Nanobody mutations against an Acinetobacter pentapeptide repeat protein

The target is a pentapeptide repeat protein from Acinetobacter, possibly a single domain of it: MNIKEKSLTKYRIDLRNDVVNILGPNLELNECEIISNCETEAIAIAGIKMNGGVFEQNRSLVNFNFEKAHFNNVLFKGNYIGCDFGDWDLEERSSISNCDFSLALLDGCRFLRCDPNYIQFPKWPCFTIISPCEARQYVLSRNWPEKIGVILSIYTDTDPECVAVTGDASRIAKKNRITLLELRELLLKIPNILIVD

The starting nanobody, numbered sequentially rather than by an antibody scheme, is: QVQLQESGGGLVQAGGSLRLSCAASERSPSTYSMGWFRQAPGREREFLAQIPWFGGITYYAESVKDRTTISRDNAKNTVYLEMNNLNADDTGIYFCAASKRRRALKVEEYVYWGQGTQVTVSS

Predicted starting complex, target first:
């Protein structure tokens, strides 16, 4: 599906995985629903502005770059693995504000060049480190269970344009054979940690 | 600031295999996606393979996917490229590169590059 150079209001847009779907350039979506059944290879964002509405993934989205897009007041649903929300390059003119991720599962996802105070982050067992590069010295100076320390050192090893990183404590706890409660106690020691219940 | 150093190039016989390594400096954030590219004489630099740091998924150029493997060892901060069943068209300079983007299949999406290592395939 190729949609460009128009403004849509209260439309449902279904994206199928059997074609590369191109959204933009100059596409404005107001109170629209994007329902995606796509893997990363089937979606290209080429310049959108989305105000209100829902972006929903019916299949896990892996390593997708949510760039060349302005998201304002959007509800995100589904599972997102290794995705970036925002843009490393100011010339791409991406933005994200007033967006709600409380119904999404994010694992290893980063938020770029936005104000984290205007983002509703996913609930526990997801956790978010705000300004992760500022937490790095604390993470490196502390004794952690071995693989947990490696993961946290990776999450905090980023440029300042990454304003938040969100991980899935369930996956980390399972991989490291510790309980979620034990992992939560360790995470709460991080000075920039945000856990939403 | 990522510094990248390729090794393992040289002369290989047709039908043989190449095994390249890319060592990243201590300041190579583990959150970069790592890729391999090559440039044959008189041609543009082409994408071969990418491994993001997260998700366990690797990406390959269609032309080489059936004989190529990319892998990484995060403890050694090293990325590997293995390619089998080489032929003369595989001759060129092989480059390791790093991108801030999670999925990046184009040359312009990579910001840090190694110096390259020459691979020459003889009959």
């Amino acid at each position: 599906m190729n949609i460009k150079e128009k403004s849509l209001t209260k439309y449902r847009i279904d994206l199928r995985n059997d074609v590369v779907n191109i959204l933009g350039p100059n596409l404005e979506l107001n109170e629209c629903e994007i329902i995606s059944n796509c893997e990363t290879e089937a979606i290209a964002i080429a310049g959108i502005k989305m105000n209100g509405g829902v972006f929903e993934q019916n299949r896990s989205l892996v390593n997708f770059n949510f760039e060349k897009a302005h998201f304002n007041n959007v509800l995100f649903k589904g599972n997102y693995i290794g995705c970036d929300f925002g843009d490393w390059d100011l010339e791409e003119r991406s933005s994200i504000s007033n967006c709600d991720f409380s119904l999404a599962l994010l694992d290893g996802c980063r938020f770029l060049r936005c104000d984290p105070n205007y983002i509703q982050f996913p609930k526990w067992p997801c956790f978010t480190i705000i300004s992760p590069c500022e937490a790095r010295q604390y993470v490196l100076s502390r004794n952690w269970p071995e693989k947990i320390g490696v993961i946290l050192s990776i999450y905090t090893d980023t440029d300042p344009e990454c304003v938040a990183v969100t991980g899935d404590a369930s996956r980390i706890a399972k991989k490291n054979r510790i309980t979620l409660l034990e992992l939560r106690e360790l995470l709460l020691k991080i000075p920039n940690i945000l856990i939403v219940d | 600031q990522v510094q990248l150093q390729e090794s393992g190039g040289g002369l290989v016989q047709a039908g043989g295999s190449l095994r390249l390594s890319c060592a990243a400096s201590e300041r190579s954030p583990s959150t970069y996606s790592m890729g391999w590219f090559r440039q044959a004489p008189g041609r543009e630099r082409e994408f071969l393979a990418q491994i993001p740091w997260f998700g366990g998924i690797t990406y390959y150029a269609e032309s080489v996917k059936d004989r190529t493997t990319i892998s990484r060892d995060n403890a050694k901060n090293t990325v590997y490229l293995e390619m089998n069943n080489l032929n003369a068209d595989d001759t060129g300079i092989y480059f390791c590169a790093a991108s801030k983007r999670r999925r990046a299949l184009k040359v312009e999406e990579y910001v840090y590059w190694g110096q390259g290592t020459q691979v020459t395939v003889s009959s």

All structures and outcomes here are computed by a predictive model, with nothing measured in a laboratory.

Step 1. Binder Gly55, in CDR2, has no lasting contact with the target. What does Gly55→Asn do?

Prediction: The calculation favors it, and it becomes the working design. Asn55 hydrogen bonds to target Asn63. Amides can both donate and accept hydrogen bonds, and this pairing probably outweighs some packing lost by binder Pro52 and Phe54.

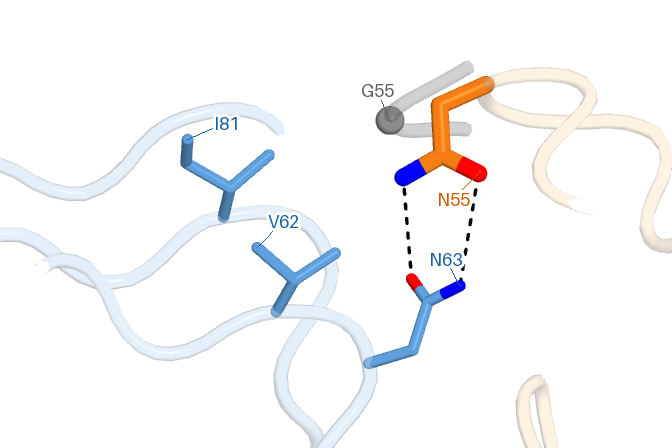
Gly55→Asn near target Val62, Asn63 and Ile81, with the old side chain gray, the new one orange and target residues blue. The close-ups each come from a single predicted structure, whose polar contacts are dashed; only those that persist from model to model count as bonds in the text.

Step 2. Phe54, also in CDR2, lies against target Ile81, Gly82, Gly108 and Tyr155. How does Phe54→Met fare?

Prediction: It is much less likely to bind, by the model, and is dropped. Met54 keeps only Tyr155. In this setting the flexible chain apparently fails to cover the glycine-rich surface that suited a flat ring.

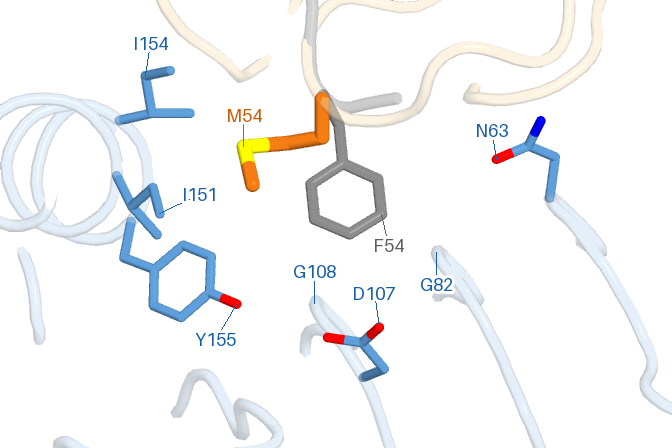
Phe54→Met with target Gly82, Gly108, Ile154 and Tyr155.

Step 3. Lys100, in CDR3, rests on target Trp88, bonds through its backbone to Arg110 and forms a salt bridge with Asp159. What follows from Lys100→Arg?

Prediction: The calculation is indifferent, so lysine stays. Arginine also reaches target Asp89 and Glu161, but exposed salt bridges often add little, and either long cation seems adequate.

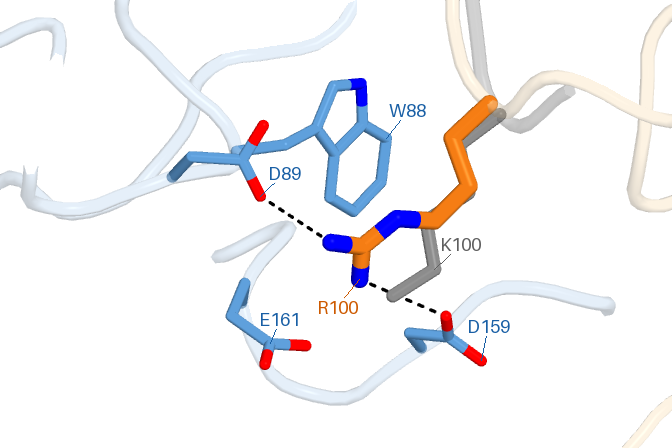
Lys100→Arg with target Trp88, Asp89, Asp159 and Glu161.

Step 4. Phe54 still covers target Ile81, Gly82, Gly108 and Tyr155. What about Phe54→Leu?

Prediction: Leucine is disfavored by the calculation and set aside. It touches target Ile154 and Tyr155 but leaves Ile81 and both glycines, suggesting that hydrophobicity alone is not enough.

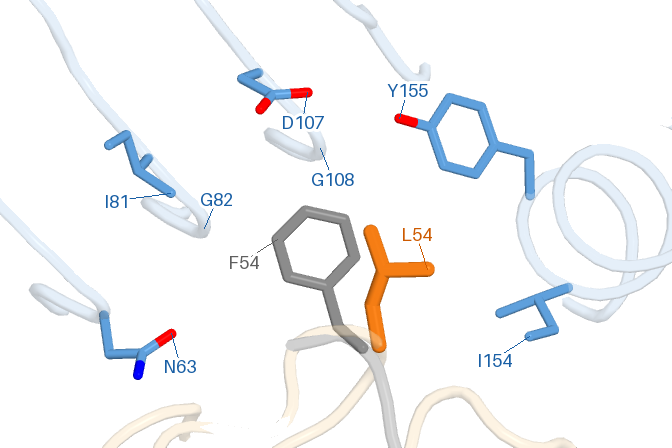
Phe54→Leu with target Ile81, Gly82, Gly108, Ile154 and Tyr155.

Step 5. Thr31, in CDR1, touches target Asp157 and bonds to its backbone, while Asn55 bonds to Asn63. What does Thr31→Gln/Asn55→His do?

Prediction: The pair is predicted to diminish binding and is discarded. The Gln31 backbone bonds to target Arg110, and His55 leans on Ile81. Losing the earlier hydrogen bonds may be the cost, though neither mutation is isolated.

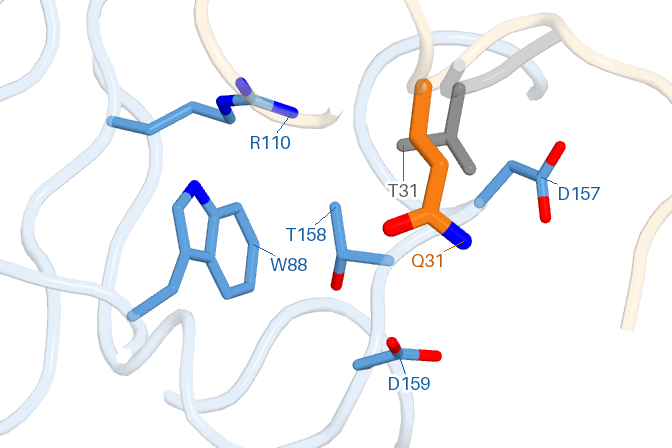
Thr31→Gln with target Arg110, Asp157 and Thr158.

Step 6. Arg102, in CDR3, lies against target Asn63, Gly82 and the like-charged Arg110, bonding to the backbones of Gly82 and Gly108. How does Arg102→Tyr compare?

Prediction: It is about as likely to bind, by the model, and arginine remains. Tyrosine preserves the packing and the Gly108 bond, so shape and a hydrogen-bonding tip may matter more than charge.

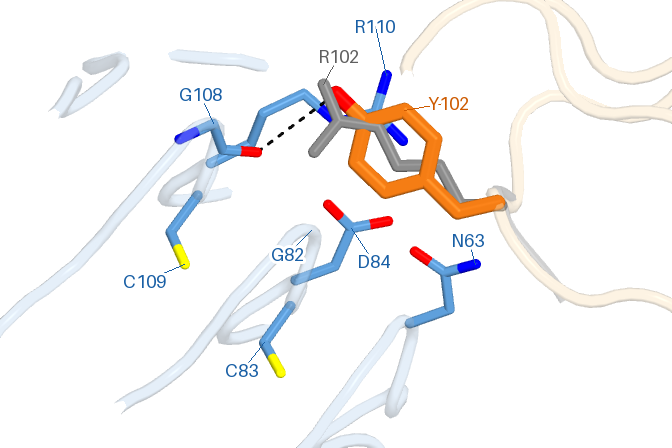
Arg102→Tyr with target Asn63, Gly82, Gly108 and Arg110.

Step 7. Binder Glu109, in CDR3, sits near target Glu67, another acid. What happens with Glu109→Lys?

Prediction: The mutation is predicted to boost binding and joins the working design. Lys109 pairs with Glu67, and binder Arg101 gains salt bridges to target Asp87 and Asp89. Turning repulsion into attraction plausibly explains the gain, despite target Arg93 nearby.

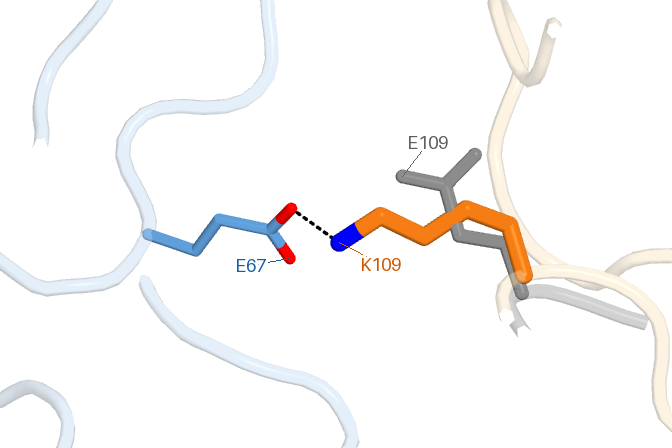
Glu109→Lys with target Glu67.

Step 8. Ile57, in CDR2, only grazes target Val62 and Asn63. What is the effect of Ile57→Asn?

Prediction: The calculation strongly disfavors it, so isoleucine stays. Asparagine grazes the same residues, and the contacts do not explain the drop.

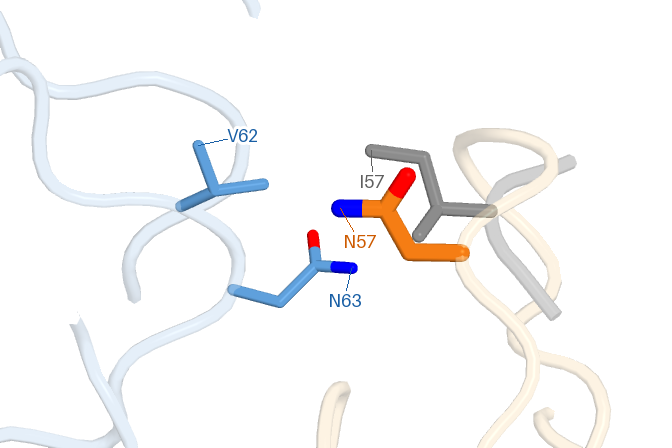
Ile57→Asn with target Val62 and Asn63.

Step 9. Tyr32, in CDR1, brushes target Asp159. In CDR3, Arg101 touches target Asn65 and pairs with Glu67, Asp87 and Asp89, while Arg103 touches Thr40 and Asn63 and bonds through its backbone to Asn65. What does Tyr32→Arg/Arg101→Asn/Arg103→Thr do?

Prediction: This variant is far less likely to bind, by the model, and is abandoned. The model cannot place it reliably, so neither new contacts nor a single culprit can be identified.

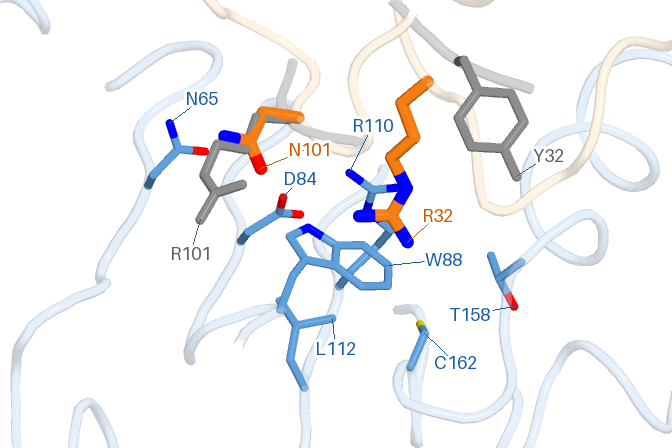
Arg101→Asn and Tyr32→Arg, laid onto the earlier design's pose, with target Asn65, Trp88 and Arg110.

Step 10. Asn55 bonds to target Asn63, and Arg101 faces Asn65, Glu67, Asp87 and Asp89. How does Asn55→Gln/Arg101→Gln fare?

Prediction: It is predicted to diminish binding sharply and is not kept. Gln101 trades salt bridges for hydrogen bonds to target Asn65 and Glu67. Gln55 leaves Asn63 and merely skims Arg171, a plausible cost, though the two effects cannot be separated.

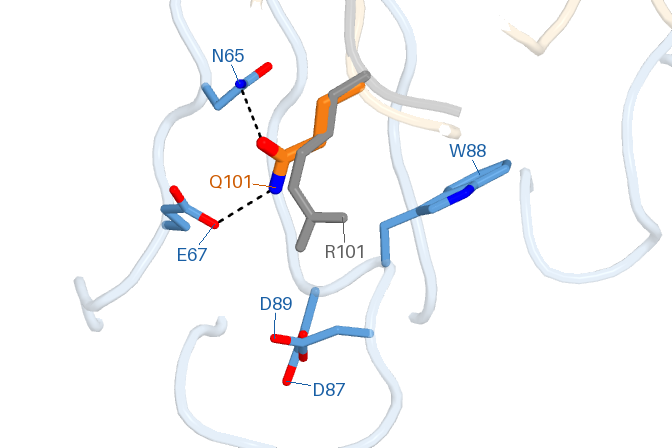
Arg101→Gln with target Asn65, Glu67, Asp87 and Asp89.

Step 11. Thr31 touches target Asp157, Pro52 in CDR2 skims Asn63, and Lys100 engages Trp88, Arg110 and Asp159. What comes of Thr31→Asp/Pro52→Ile/Lys100→Arg?

Prediction: The combination is favored by the calculation and becomes the working design. Asp31 forms a salt bridge with target Arg110 and a hydrogen bond to Thr158, Ile52 settles against Asn63, and Arg100 also reaches Glu161. Arg100 alone made no difference earlier, which hints at the other mutations without singling one out.

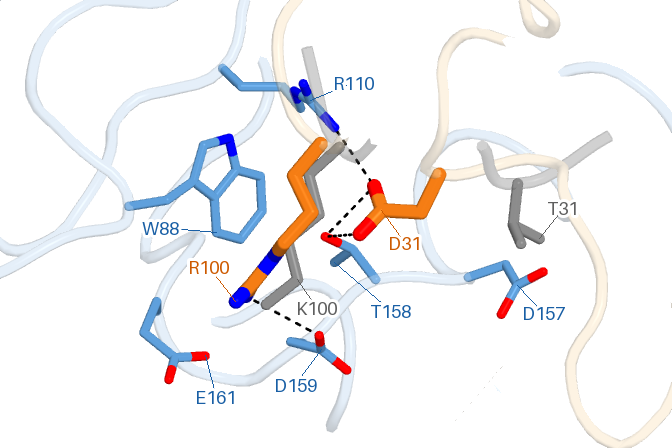
Lys100→Arg and Thr31→Asp with target Trp88, Arg110, Thr158, Asp159 and Glu161.

Step 12. Arg102 lies among target Asn63, Gly82, Gly108 and Arg110, and now pairs with Asp84 and bonds through its backbone to Asn65. What does Arg102→Trp do?

Prediction: Tryptophan is heavily disfavored by the calculation and rejected. No reliable bound arrangement emerges. The fused rings may be too wide for a site that accepted tyrosine.

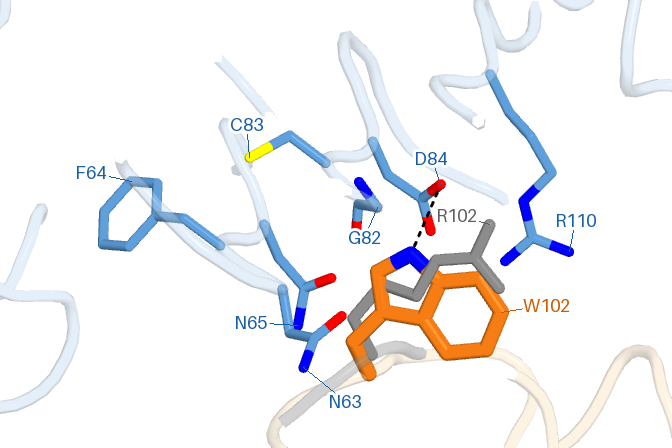
Arg102→Trp with target Asn63, Gly82, Asp84 and Arg110.

Step 13. Ile52 rests on target Asn63, and Ile57 grazes Val62 and Asn63. How does Ile52→Val/Ile57→Asp compare?

Prediction: Predicted binding is essentially unchanged, and both isoleucines stay. Val52 draws back from Asn63 while Asp57 hydrogen bonds to it, so a loss and a gain may cancel. Evidently position 57 need not always be hydrophobic.

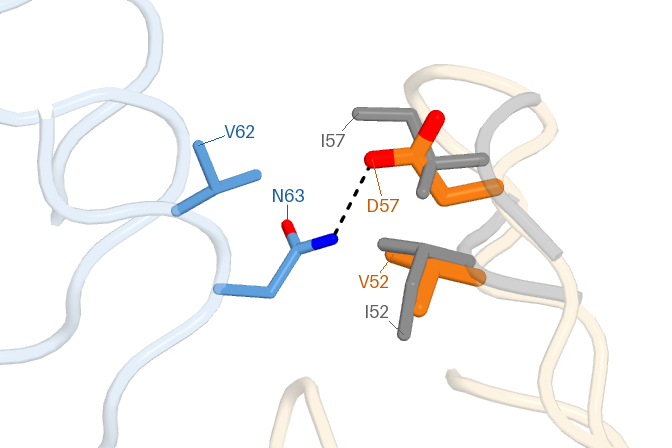
Ile57→Asp and Ile52→Val with target Val62 and Asn63.

Step 14. Arg100 lies on target Trp88, bonds through its backbone to Trp88 and Arg110, and pairs with Asp159 and Glu161. What about Arg100→Phe?

Prediction: It is less likely to bind, by the model, and arginine is retained. The ring keeps the packing and backbone bonds but cannot form salt bridges, and binder Asp31 loses its bond to target Thr158. Positive charge appears useful here.

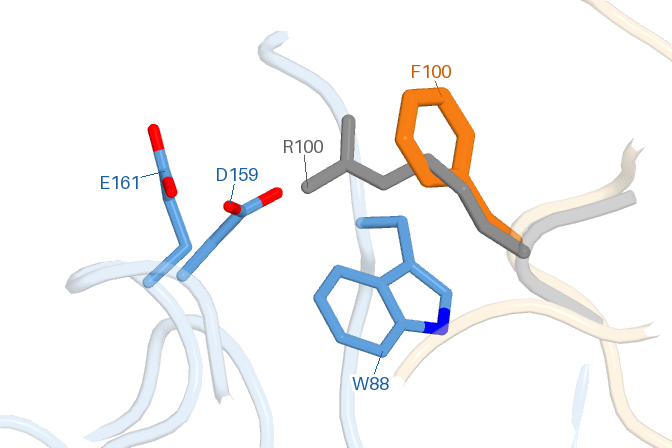
Arg100→Phe with target Trp88, Asp159 and Glu161.

Step 15. Arg101 touches target Asn65 and pairs with Glu67, Asp87 and Asp89, close to Arg93. What follows from Arg101→Ala?

Prediction: The calculation shows no real preference, and the working design stands. Alanine only brushes target Asn65, Asp84 and Trp88. The salt bridges seem dispensable, perhaps offset by desolvation and repulsion from Arg93.

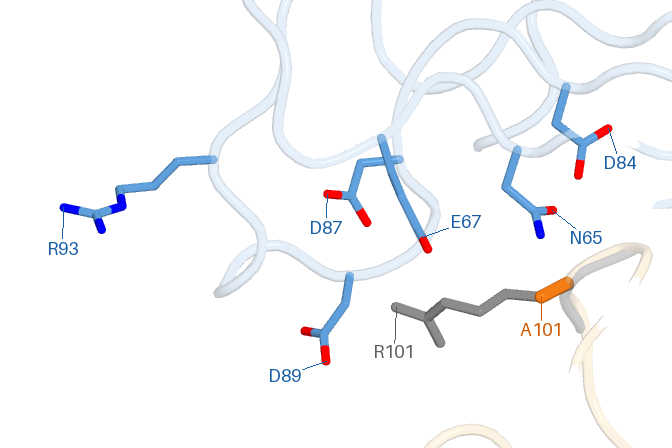
Arg101→Ala with target Asn65, Glu67, Asp87, Asp89 and Arg93.

Step 16. Arg102 still engages target Asn63, Asn65, Gly82, Asp84, Gly108 and Arg110. What does Arg102→Gly do?

Prediction: It is predicted to diminish binding greatly and is discarded. Only the backbone bond to Asn65 survives. Glycine probably leaves empty the space that arginine or tyrosine fills, and may loosen the loop.

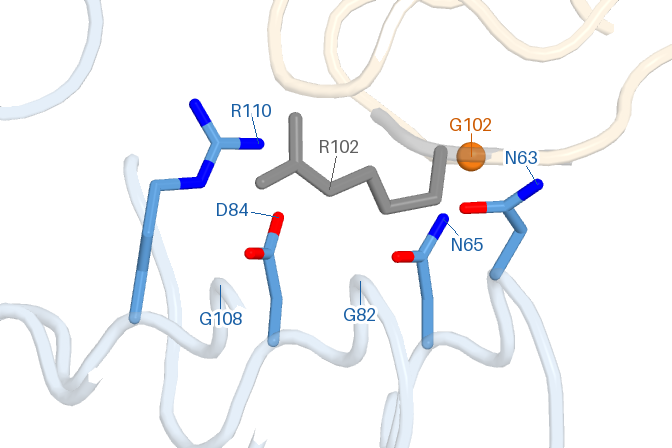
Arg102→Gly with target Asn63, Asn65, Gly82, Asp84, Gly108 and Arg110.

Step 17. Phe54 now touches target Gly82, Gly108 and Ile154, while Arg101 meets Asn65, Glu67, Asp87 and Asp89. How does Phe54→Met/Arg101→Lys fare?

Prediction: The pair is more likely to bind, by the model, and becomes the working design. Met54 spans target Gly108, Arg110, Ile154 and Tyr155. Lys101 keeps Asn65 and Glu67 without approaching Arg93. Methionine reached only Tyr155 in step 2, so its fit seems to depend on the surrounding mutations, though the credit cannot be divided.

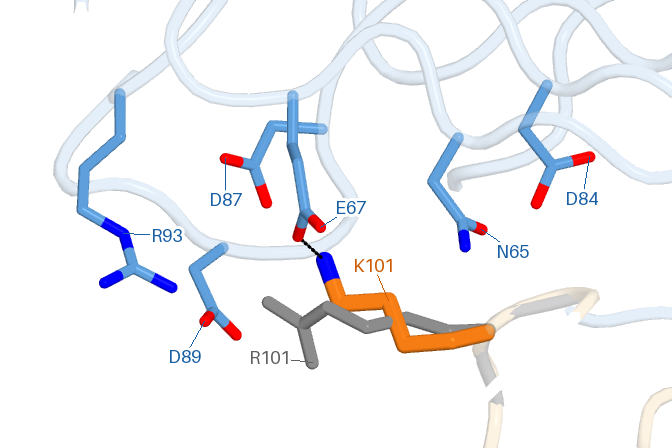
Arg101→Lys with target Asn65, Glu67, Asp87, Asp89 and Arg93.

Step 18. Lys101 rests on target Asn65 and pairs with Glu67. What happens with Lys101→Glu?

Prediction: The calculation strongly disfavors it, and lysine stays. Glu101 faces the negative charge of Glu67. Since alanine was tolerated, repulsion is a likelier cause than the missing salt bridge.

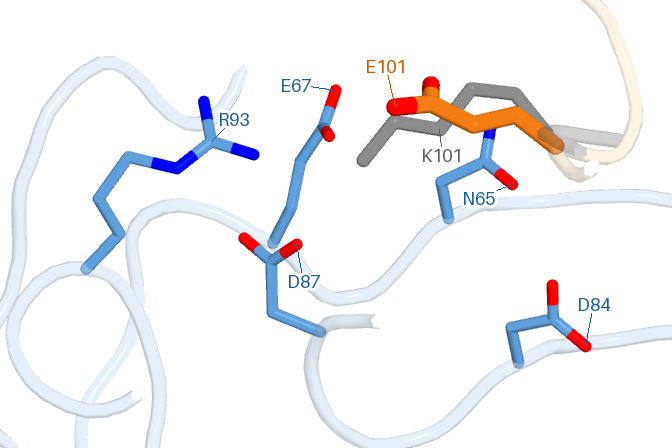
Lys101→Glu with target Asn65, Glu67, Asp84 and Asp87.

The best design overall comes from step 17 and carries Thr31→Asp/Pro52→Ile/Phe54→Met/Gly55→Asn/Lys100→Arg/Arg101→Lys/Glu109→Lys. The calculation greatly favors it over the start and is confident of its interface.

Its sequence is: QVQLQESGGGLVQAGGSLRLSCAASERSPSDYSMGWFRQAPGREREFLAQIIWMNGITYYAESVKDRTTISRDNAKNTVYLEMNNLNADDTGIYFCAASRKRRALKVEKYVYWGQGTQVTVSS

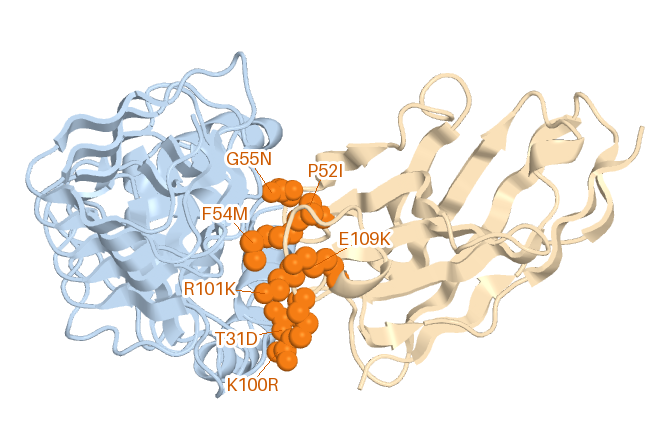
The whole final complex, with the target pale blue, the binder pale orange and side chains that differ from the start as orange spheres.

The predictions favor a positively charged CDR3 against this target's acidic surface. Binder position 102 appears central and suits a long side chain with a flat, hydrogen-bonding end: arginine, or tyrosine in the one setting tried. Position 100 prefers a long cation that lies on target Trp88 and reaches Asp159. Lysine suits positions 101 and 109 beside target Glu67, although 101 also tolerates alanine. Binder Arg103, never mutated alone, holds target Asn63 and Asn65 through its backbone.

In CDR2, the model favors asparagine at 55 to bond with target Asn63, and a hydrophobic residue at 54 that reaches both Gly108 and the helix at Ile154 or Tyr155. Binder Ile52 against target Asn63 and binder Asp31 against target Arg110 belong to a favored combination, with their separate worth unknown.

The predictions argue against acids at binder positions 101 and 109, glycine or tryptophan at 102, phenylalanine at 100, leucine at 54 and asparagine at 57. Histidine and glutamine at 55 appear only in disfavored pairs. Added salt bridges alone do not guarantee a predicted gain, and a mutation disfavored in one design may fit once other positions change.